# Side-chain swaps in a minibinder against a DUF4262 domain-containing protein

Target, a DUF4262 domain-containing protein from Sphingomonas deserti: MKETFEKDGSGFTVFMGLDAAPSYLVTYGFFATYGLPEIIVFGDKFMLDTLLRLYNEMIDALENLISFRDDQHWPMKCDGHHVVGRFVEASNVTADRFGDAQFCHQLAGISKPIPAYQLFWPDENGRFPWERGCSEVCRSLQPLLSNRLYEVPTRRHSLRSRLEAIIETFRVRGPRR

Starting binder, 74 residues: MVKIQIEKNGEKVAEKEVPIKDNIITVEFEDIPGAKVRISSDDLPKEKDENGWNVIEFEFMGEDYKLLVKKLEK

Structure prediction before any mutation:
Amino acid sequence: MKETFEKDGSGFTVFMGLDAAPSYLVTYGFFATYGLPEIIVFGDKFMLDTLLRLYNEMIDALENLISFRDDQHWPMKCDGHHVVGRFVEASNVTADRFGDAQFCHQLAGISKPIPAYQLFWPDENGRFPWERGCSEVCRSLQPLLSNRLYEVPTRRHSLRSRLEAIIETFRVRGPRR
Amino acid sequence: MVKIQIEKNGEKVAEKEVPIKDNIITVEFEDIPGAKVRISSDDLPKEKDENGWNVIEFEFMGEDYKLLVKKLEK
Repeated sequence: MKETFEKDGSGFTVFMGLDAAPSYLVTYGFFATYGLPEIIVFGDKFMLDTLLRLYNEMIDALENLISFRDDQHWPMKCDGHHVVGRFVEASNVTADRFGDAQFCHQLAGISKPIPAYQLFWPDENGRFPWERGCSEVCRSLQPLLSNRLYEVPTRRHSLRSRLEAIIETFRVRGPRR
Repeated sequence: MVKIQIEKNGEKVAEKEVPIKDNIITVEFEDIPGAKVRISSDDLPKEKDENGWNVIEFEFMGEDYKLLVKKLEK
């Protein structure tokens, strides 16, 4: 992680949970390097490739100038329904999930709080964990890390050049799935 | 401390020893820069293979992985 941050400016970590524990993908270096929120998306151990796909498609969506906002519908889909994002409440930006991002802030000398943004996928009927009737699996795998309003980074007018750098930095090995 | 062997599509690609911190085992994949797997040591399968390893199977990036985990007793 430290070497990837120093070389590429950012990266991600996949955390695999067993049994009832959720798995997740979380970024590091997004804020320290690009002024963007860190991204987190949850699932189970059978969804690791899906989590990676959603991450890669989000990166592509940033190329089209989609902004980070609470309840933003993103172009990527699960089961024919759009993914929705919400900001993580600051008290939920804990070391057990965001420790790599916290370490990147330490290396960069940043004292600001880490902004974070959670991507949510819906159940097979298009219902999200906060909605009545959402399946138990979908709801239990995706902790609601509470949203907090977070302004889109002021770098919006330079976003294209920053997105190009992000895309080059964040590409995983092999083609997008 | 646990000993980890990583198999990718049936081929051993890494072997390492990693600490258990707060009941969590963290494993990095060399062929996927920035990718880690965190596993609760309390959630390891109870069954062991013929050589005493706990085996965890998963698919990632279209590849079939096995993590073989053995606690190092002191």

The site combines a strand edge with a neighboring helix. The binder's strand 4 pairs through its backbone with target Val14 and Met16, and its side chains reach Thr13, Phe15, Leu18 and Asp100 of the target. Strand 5 and the following loop extend to the target helix bearing Leu48, Asp49 and Leu52.

All structures here are modeled, so every effect on binding is a prediction rather than a measurement. Each mutant is compared with the parent sequence, the best design up to that point.

## F58S and M61A

Combining F58S in strand 5 with M61A in the following loop is predicted to impair binding. In the parent sequence, Phe58 rests on target Met16 and Met61 on target Leu52. The mutant has no reliable pose, so its contacts are unknown. Trimming both hydrophobic side chains may leave too little to seat the binder, and the swaps are dropped.

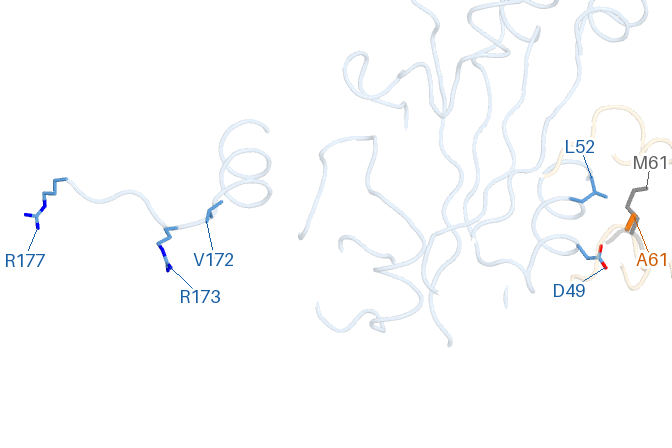
M61A near target Asp49 and Leu52, with the old side chain in gray, the new one in orange and target residues in blue. Only one of the repeated predictions is pictured each time, with dashes for its possible hydrogen bonds; the description keeps to bonds found in a majority of the models.

## K36E and F60Y

With K36E in strand 4 and F60Y in strand 5, predicted binding is essentially unchanged. Lys36 forms a salt bridge with target Asp100, whereas Glu36 brings a like charge near it but packs and hydrogen-bonds against target Met1. Tyr60 retains the contacts of phenylalanine with target Leu48 and Leu52, though not Val14. Gains and losses may cancel, and the parent sequence stays.

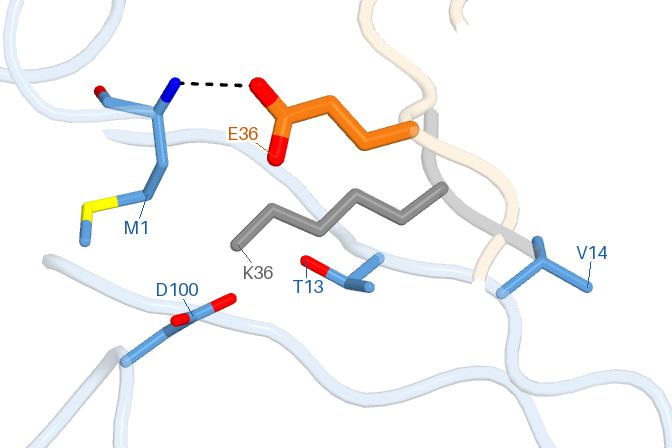
K36E with target Met1, Thr13, Val14 and Asp100.

## R38E and F58L

The mutant carrying R38E in strand 4 and F58L in strand 5 scores level with the parent sequence. Glu38 gives up the arginine's hydrogen bond to the backbone of target Asp96 and sits near the like charge of Asp100. However, it keeps target Phe15, adds Thr13 and pairs with the Val14 backbone. Leu58 touches target Leu48 as well as Met16. The added packing may offset the repulsion. Neither swap is kept.

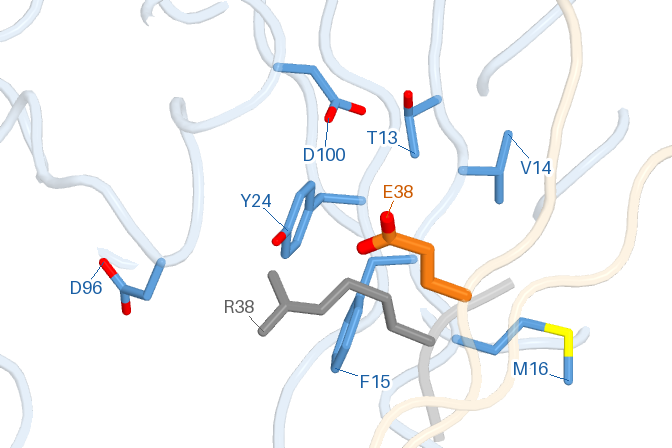
R38E with target Thr13 to Met16, Asp96 and Asp100.

## R38K and M61A

Together, R38K and M61A are predicted to improve binding greatly. Lys38 makes the same strand contacts as Glu38 did, but its positive charge forms a salt bridge with target Asp100. Ala61 loses the methionine's packing on target Leu52 while preserving the backbone hydrogen bond to Asp49. Binder Lys36 now also pairs with the backbone of target Phe12 and touches Tyr28, and Phe60 reaches Phe12.

Longer strand pairing and matched charges plausibly explain the gain, although neither swap is tested alone. This mutant becomes the parent sequence.

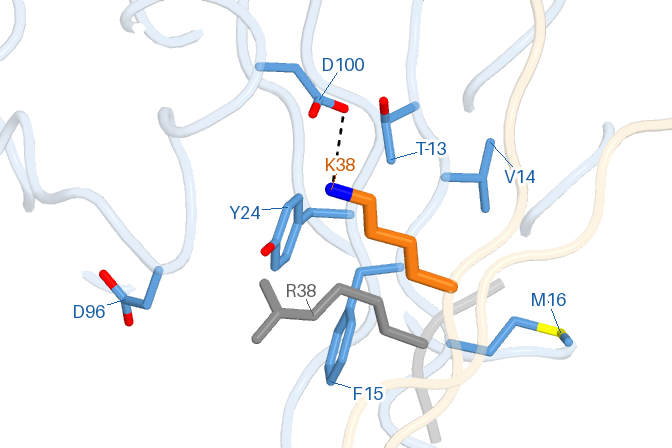
R38K with target Thr13 to Met16, Asp96 and Asp100.

## K36I and S40K

The strand 4 swaps K36I and S40K score above the parent sequence. Ile36 forfeits the salt bridge to target Asp100 but packs on Met1 in addition to Thr13 and Tyr28, and its β-branched side chain suits a strand. Ser40 only grazes target Phe15, whereas the longer Lys40 lies against it.

Elsewhere, binder Glu28 and Gly34 gain hydrogen bonds to the backbones of target Met1 and Phe12, respectively, and Asp43 meets target Ala20. Both swaps are carried forward.

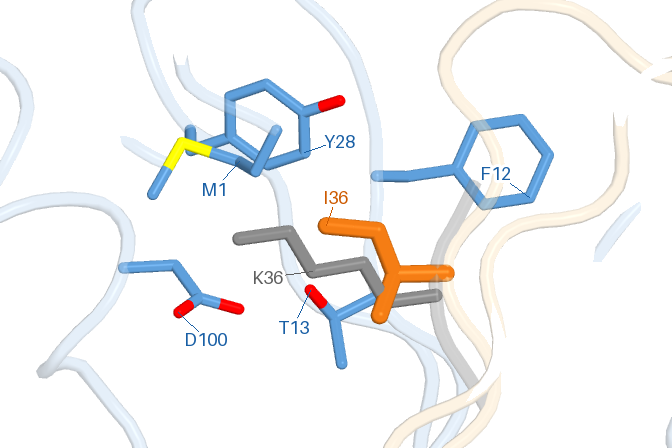
K36I with target Met1, Phe12, Thr13, Tyr28 and Asp100.

## I36L and F60Y

Introducing I36L with F60Y is predicted to impair binding severely. The pose shifts, and Leu36 loses the isoleucine's packing on target Thr13 and Tyr28 and its pairing with Phe12. Binder Glu28 and Gly34 lose their hydrogen bonds too. Tyr60 stays on the target helix but leaves Phe12 and Val14.

F60Y appeared earlier in a neutral mutant, which casts suspicion on leucine's different branching, but the background has since changed. The parent sequence is retained.

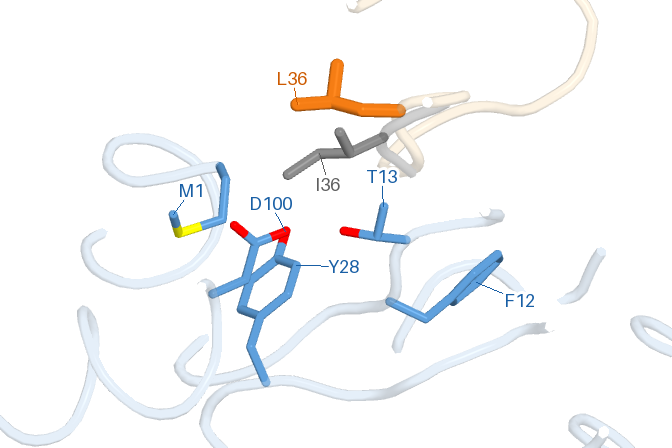
I36L with target Met1, Phe12, Thr13, Tyr28 and Asp100.

## I56V and E59K

In strand 5, I56V and E59K are predicted to improve binding. Val56 packs on target Leu18 just as isoleucine does. Glu59 holds a negative charge close to target Asp49, while Lys59 only brushes Leu48 and Asp49. With no new salt bridge, relief of repulsion is a reasonable but unproven explanation. Both swaps enter the parent sequence.

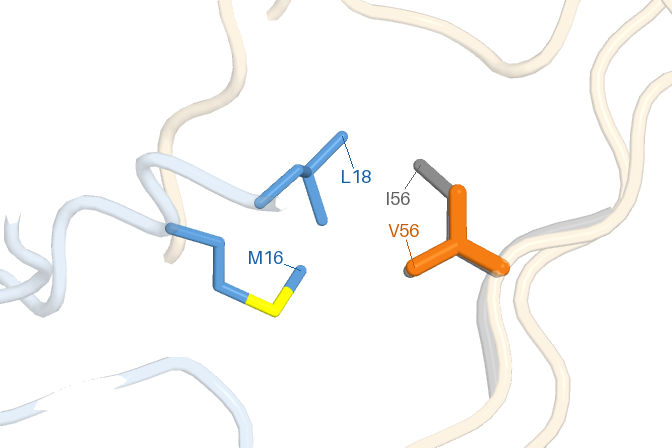
I56V with target Met16 and Leu18.

## D43Y and F60N

D43Y, in the loop after strand 4, combined with F60N scores far below the parent sequence. Tyr43 lies on target Leu18 instead of Ala20. Phe60 covers target Phe12, Val14, Leu48 and Leu52, but the small, polar Asn60 merely skims the target's Leu52 and Asn56. Binder Gly62 also loses its hydrogen bond to target Asp49. Uncovering this hydrophobic patch is the likely cost, and the mutant is discarded.

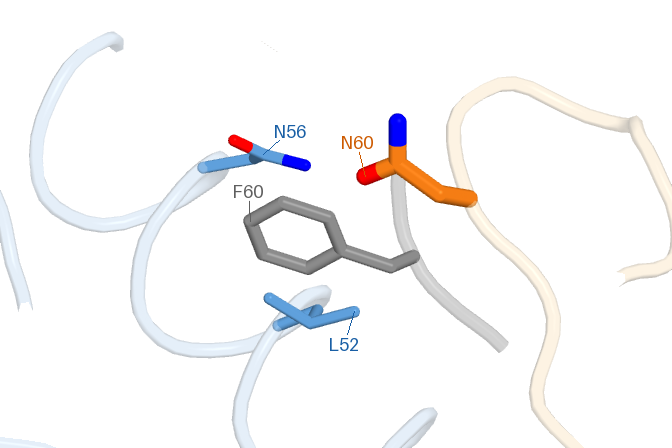
F60N with target Leu52 and Asn56, the old binder laid onto the new pose.

## D43N and K59R

Predicted binding is strongly impaired by D43N with K59R. Asn43 leaves target Ala20, where the aspartate sits, and hardly reaches Leu18. Arg59 turns the lysine's light contact with target Asp49 into a salt bridge, which would ordinarily help. These contacts do not account for so large a drop. The parent sequence stands.

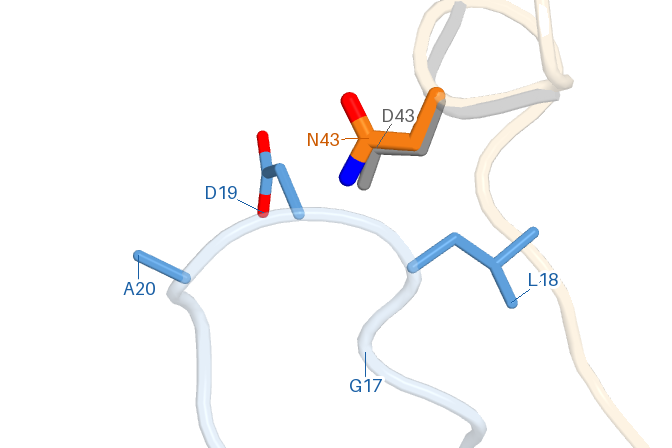
D43N with target Gly17, Leu18, Asp19 and Ala20.

## A35F and A61V

The swaps A35F in strand 4 and A61V in the loop after strand 5 score far below the parent sequence. Ala35 fits against target Phe12, but the bulky Phe35 moves to Val14. Binder Gly34 and Ile36 both lose their pairing with target Phe12, and Gly34 its hydrogen bond to Tyr28. Val61 keeps the backbone bond to target Asp49. The ring probably pries open this end of the paired strands. Neither swap is adopted.

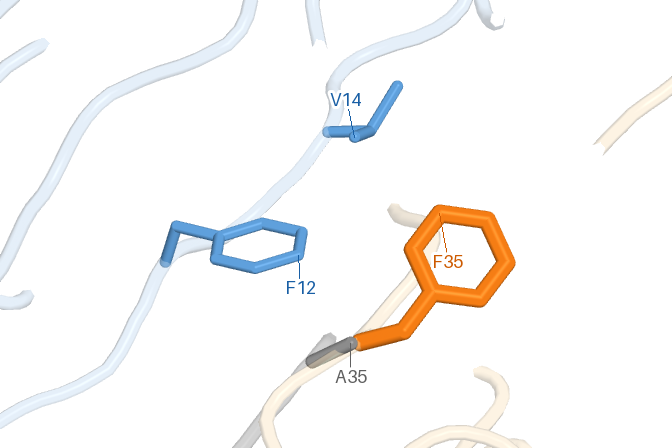
A35F with target Phe12 and Val14.

## E28N and F58L

Pairing E28N in strand 3 with F58L is predicted to impair binding markedly. The shorter, neutral Asn28 makes no lasting contact, so the glutamate's hydrogen bond to the backbone of target Met1 disappears. Leu58 retains target Met16 but not Leu48, both of which Phe58 now reaches. The earlier neutral mutant with F58L points toward E28N, although leucine did reach target Leu48 there, so either loss may matter. The parent sequence is unchanged.

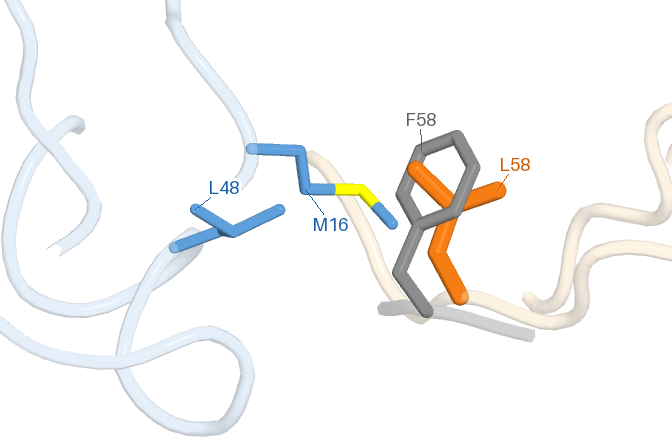
F58L with target Met16 and Leu48.

## A35D and F60V

With A35D and F60V, the binder scores far below the parent sequence. Asp35 leaves target Phe12 and hydrogen-bonds to Met1 and Tyr28, while binder Glu28 and Gly34 lose their own hydrogen bonds. Val60 touches only target Leu48, giving up Phe12, Val14 and Leu52. The new polar contacts apparently cannot replace the lost pairing and hydrophobic cover, and the mutant is set aside.

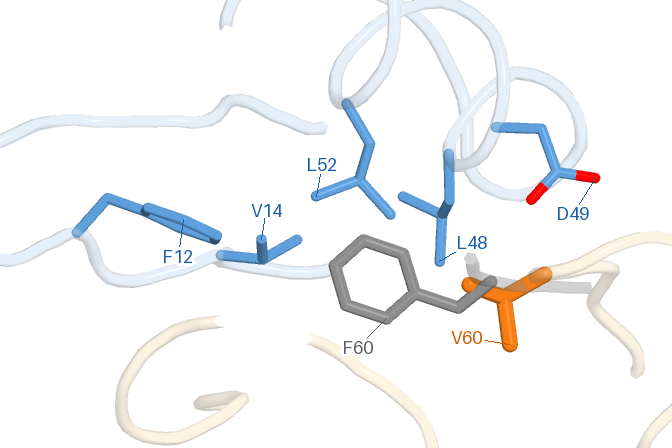
F60V with target Phe12, Val14, Leu48, Asp49 and Leu52.

## K59V and G62D

K59V and the nearby loop swap G62D have little net effect on predicted binding. Like lysine, Val59 makes only glancing contact with target Leu48 and Asp49. Asp62 keeps the glycine's backbone hydrogen bond to target Asp49 despite bringing a like charge close. This suggests that position 59 needs no positive charge. The parent sequence remains in place.

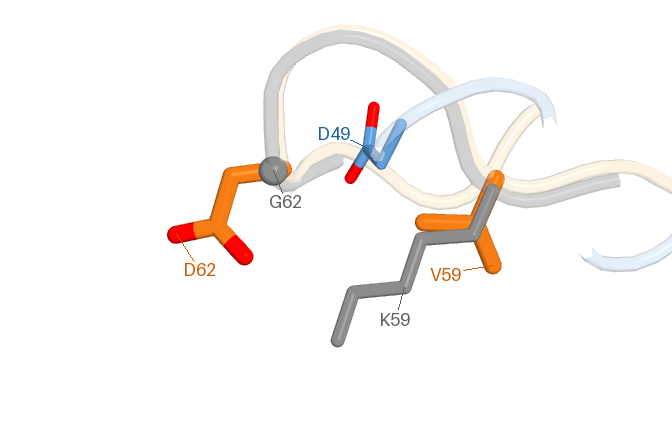
G62D and K59V with target Asp49.

## F58V and K59R

The combination of F58V and K59R is predicted to impair binding substantially. Val58 still touches target Met16 and Leu48, though it probably fills the space less well than a ring. Arg59 again forms a salt bridge with target Asp49, and binder Asp43 slips from target Ala20 to Leu18. Both mutants with Arg59 fare poorly, but each carries another swap. This pair is dropped.

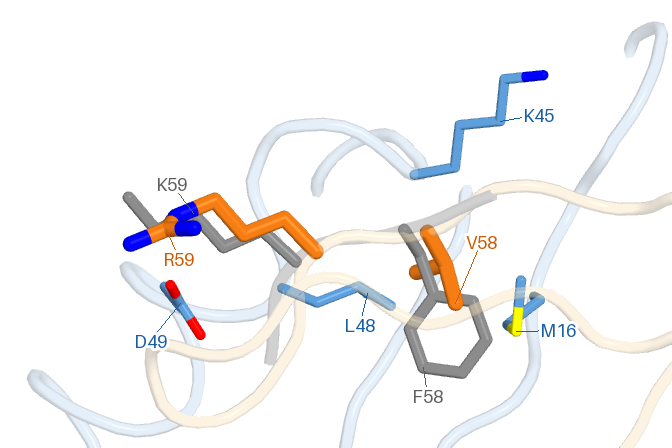
F58V and K59R with target Met16, Lys45, Leu48 and Asp49.

## I39V and F60L

The mutant with I39V in strand 4 and F60L in strand 5 scores above the parent sequence. Val39 adds target Leu18 to the isoleucine's contact with Met16. Leu60 releases target Phe12 and Val14 but holds Leu48 and Leu52. Binder Val56 now reaches target Met16, and Lys59 forms a backbone hydrogen bond with Asp49. Smaller hydrophobic side chains may let the binder settle closer. Both swaps are kept.

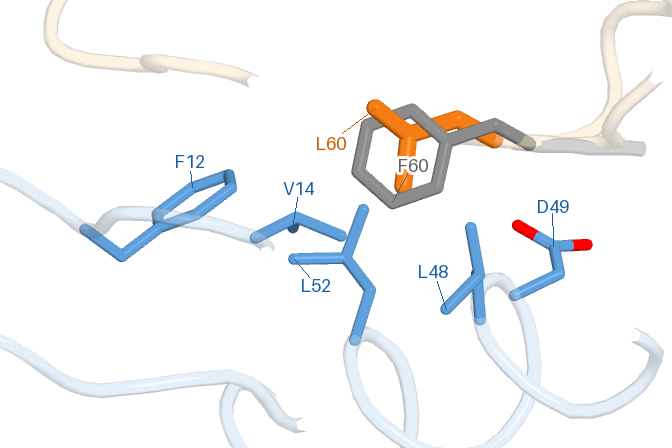
F60L with target Phe12, Val14, Leu48, Asp49 and Leu52.

## The resulting design

The best design carries K36I, R38K, I39V, S40K, I56V, E59K, F60L and M61A. It is predicted to bind far better than the starting binder, with a confidently modeled interface.

Final sequence: MVKIQIEKNGEKVAEKEVPIKDNIITVEFEDIPGAIVKVKSDDLPKEKDENGWNVVEFKLAGEDYKLLVKKLEK

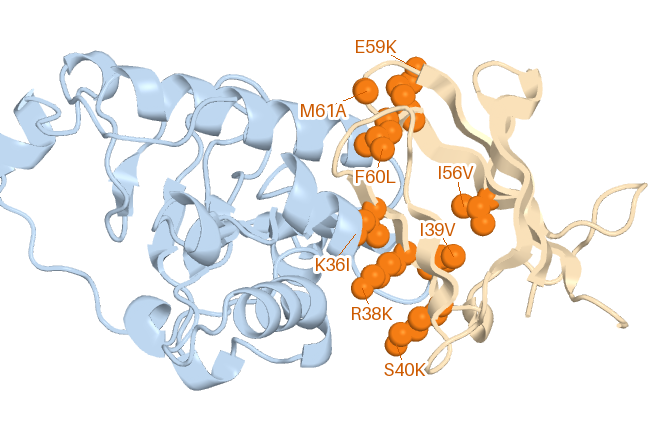
The final complex, with the target in pale blue, the binder in pale orange and the changed side chains as orange spheres.

## What the target wants from a binder

The predictions favor continuous backbone pairing of binder residues 34 to 38 with target Phe12, Val14 and Met16. The best designs support it with Gly34, a small Ala35, β-branched Ile36 and Glu28 reaching target Met1. Lys38 complements target Asp100, and Lys40 lies on target Phe15.

They also favor hydrophobic cover, with Val37, Val39 and Val56 over the target's Met16 and Leu18, and Phe58 spanning its Met16 and Leu48. Position 60 does best with leucine or phenylalanine against target Leu48 and Leu52. Target Asp49 is best met by backbone hydrogen bonds from binder positions 59, 61 and 62.

The swaps to avoid, each seen only alongside another, are bulk or negative charge at 35, leucine at 36, asparagine at 28, serine or valine at 58, asparagine or valine at 60, and tyrosine or asparagine at 43. Arginine at 59 is also suspect, since its salt bridge never accompanies better predicted binding.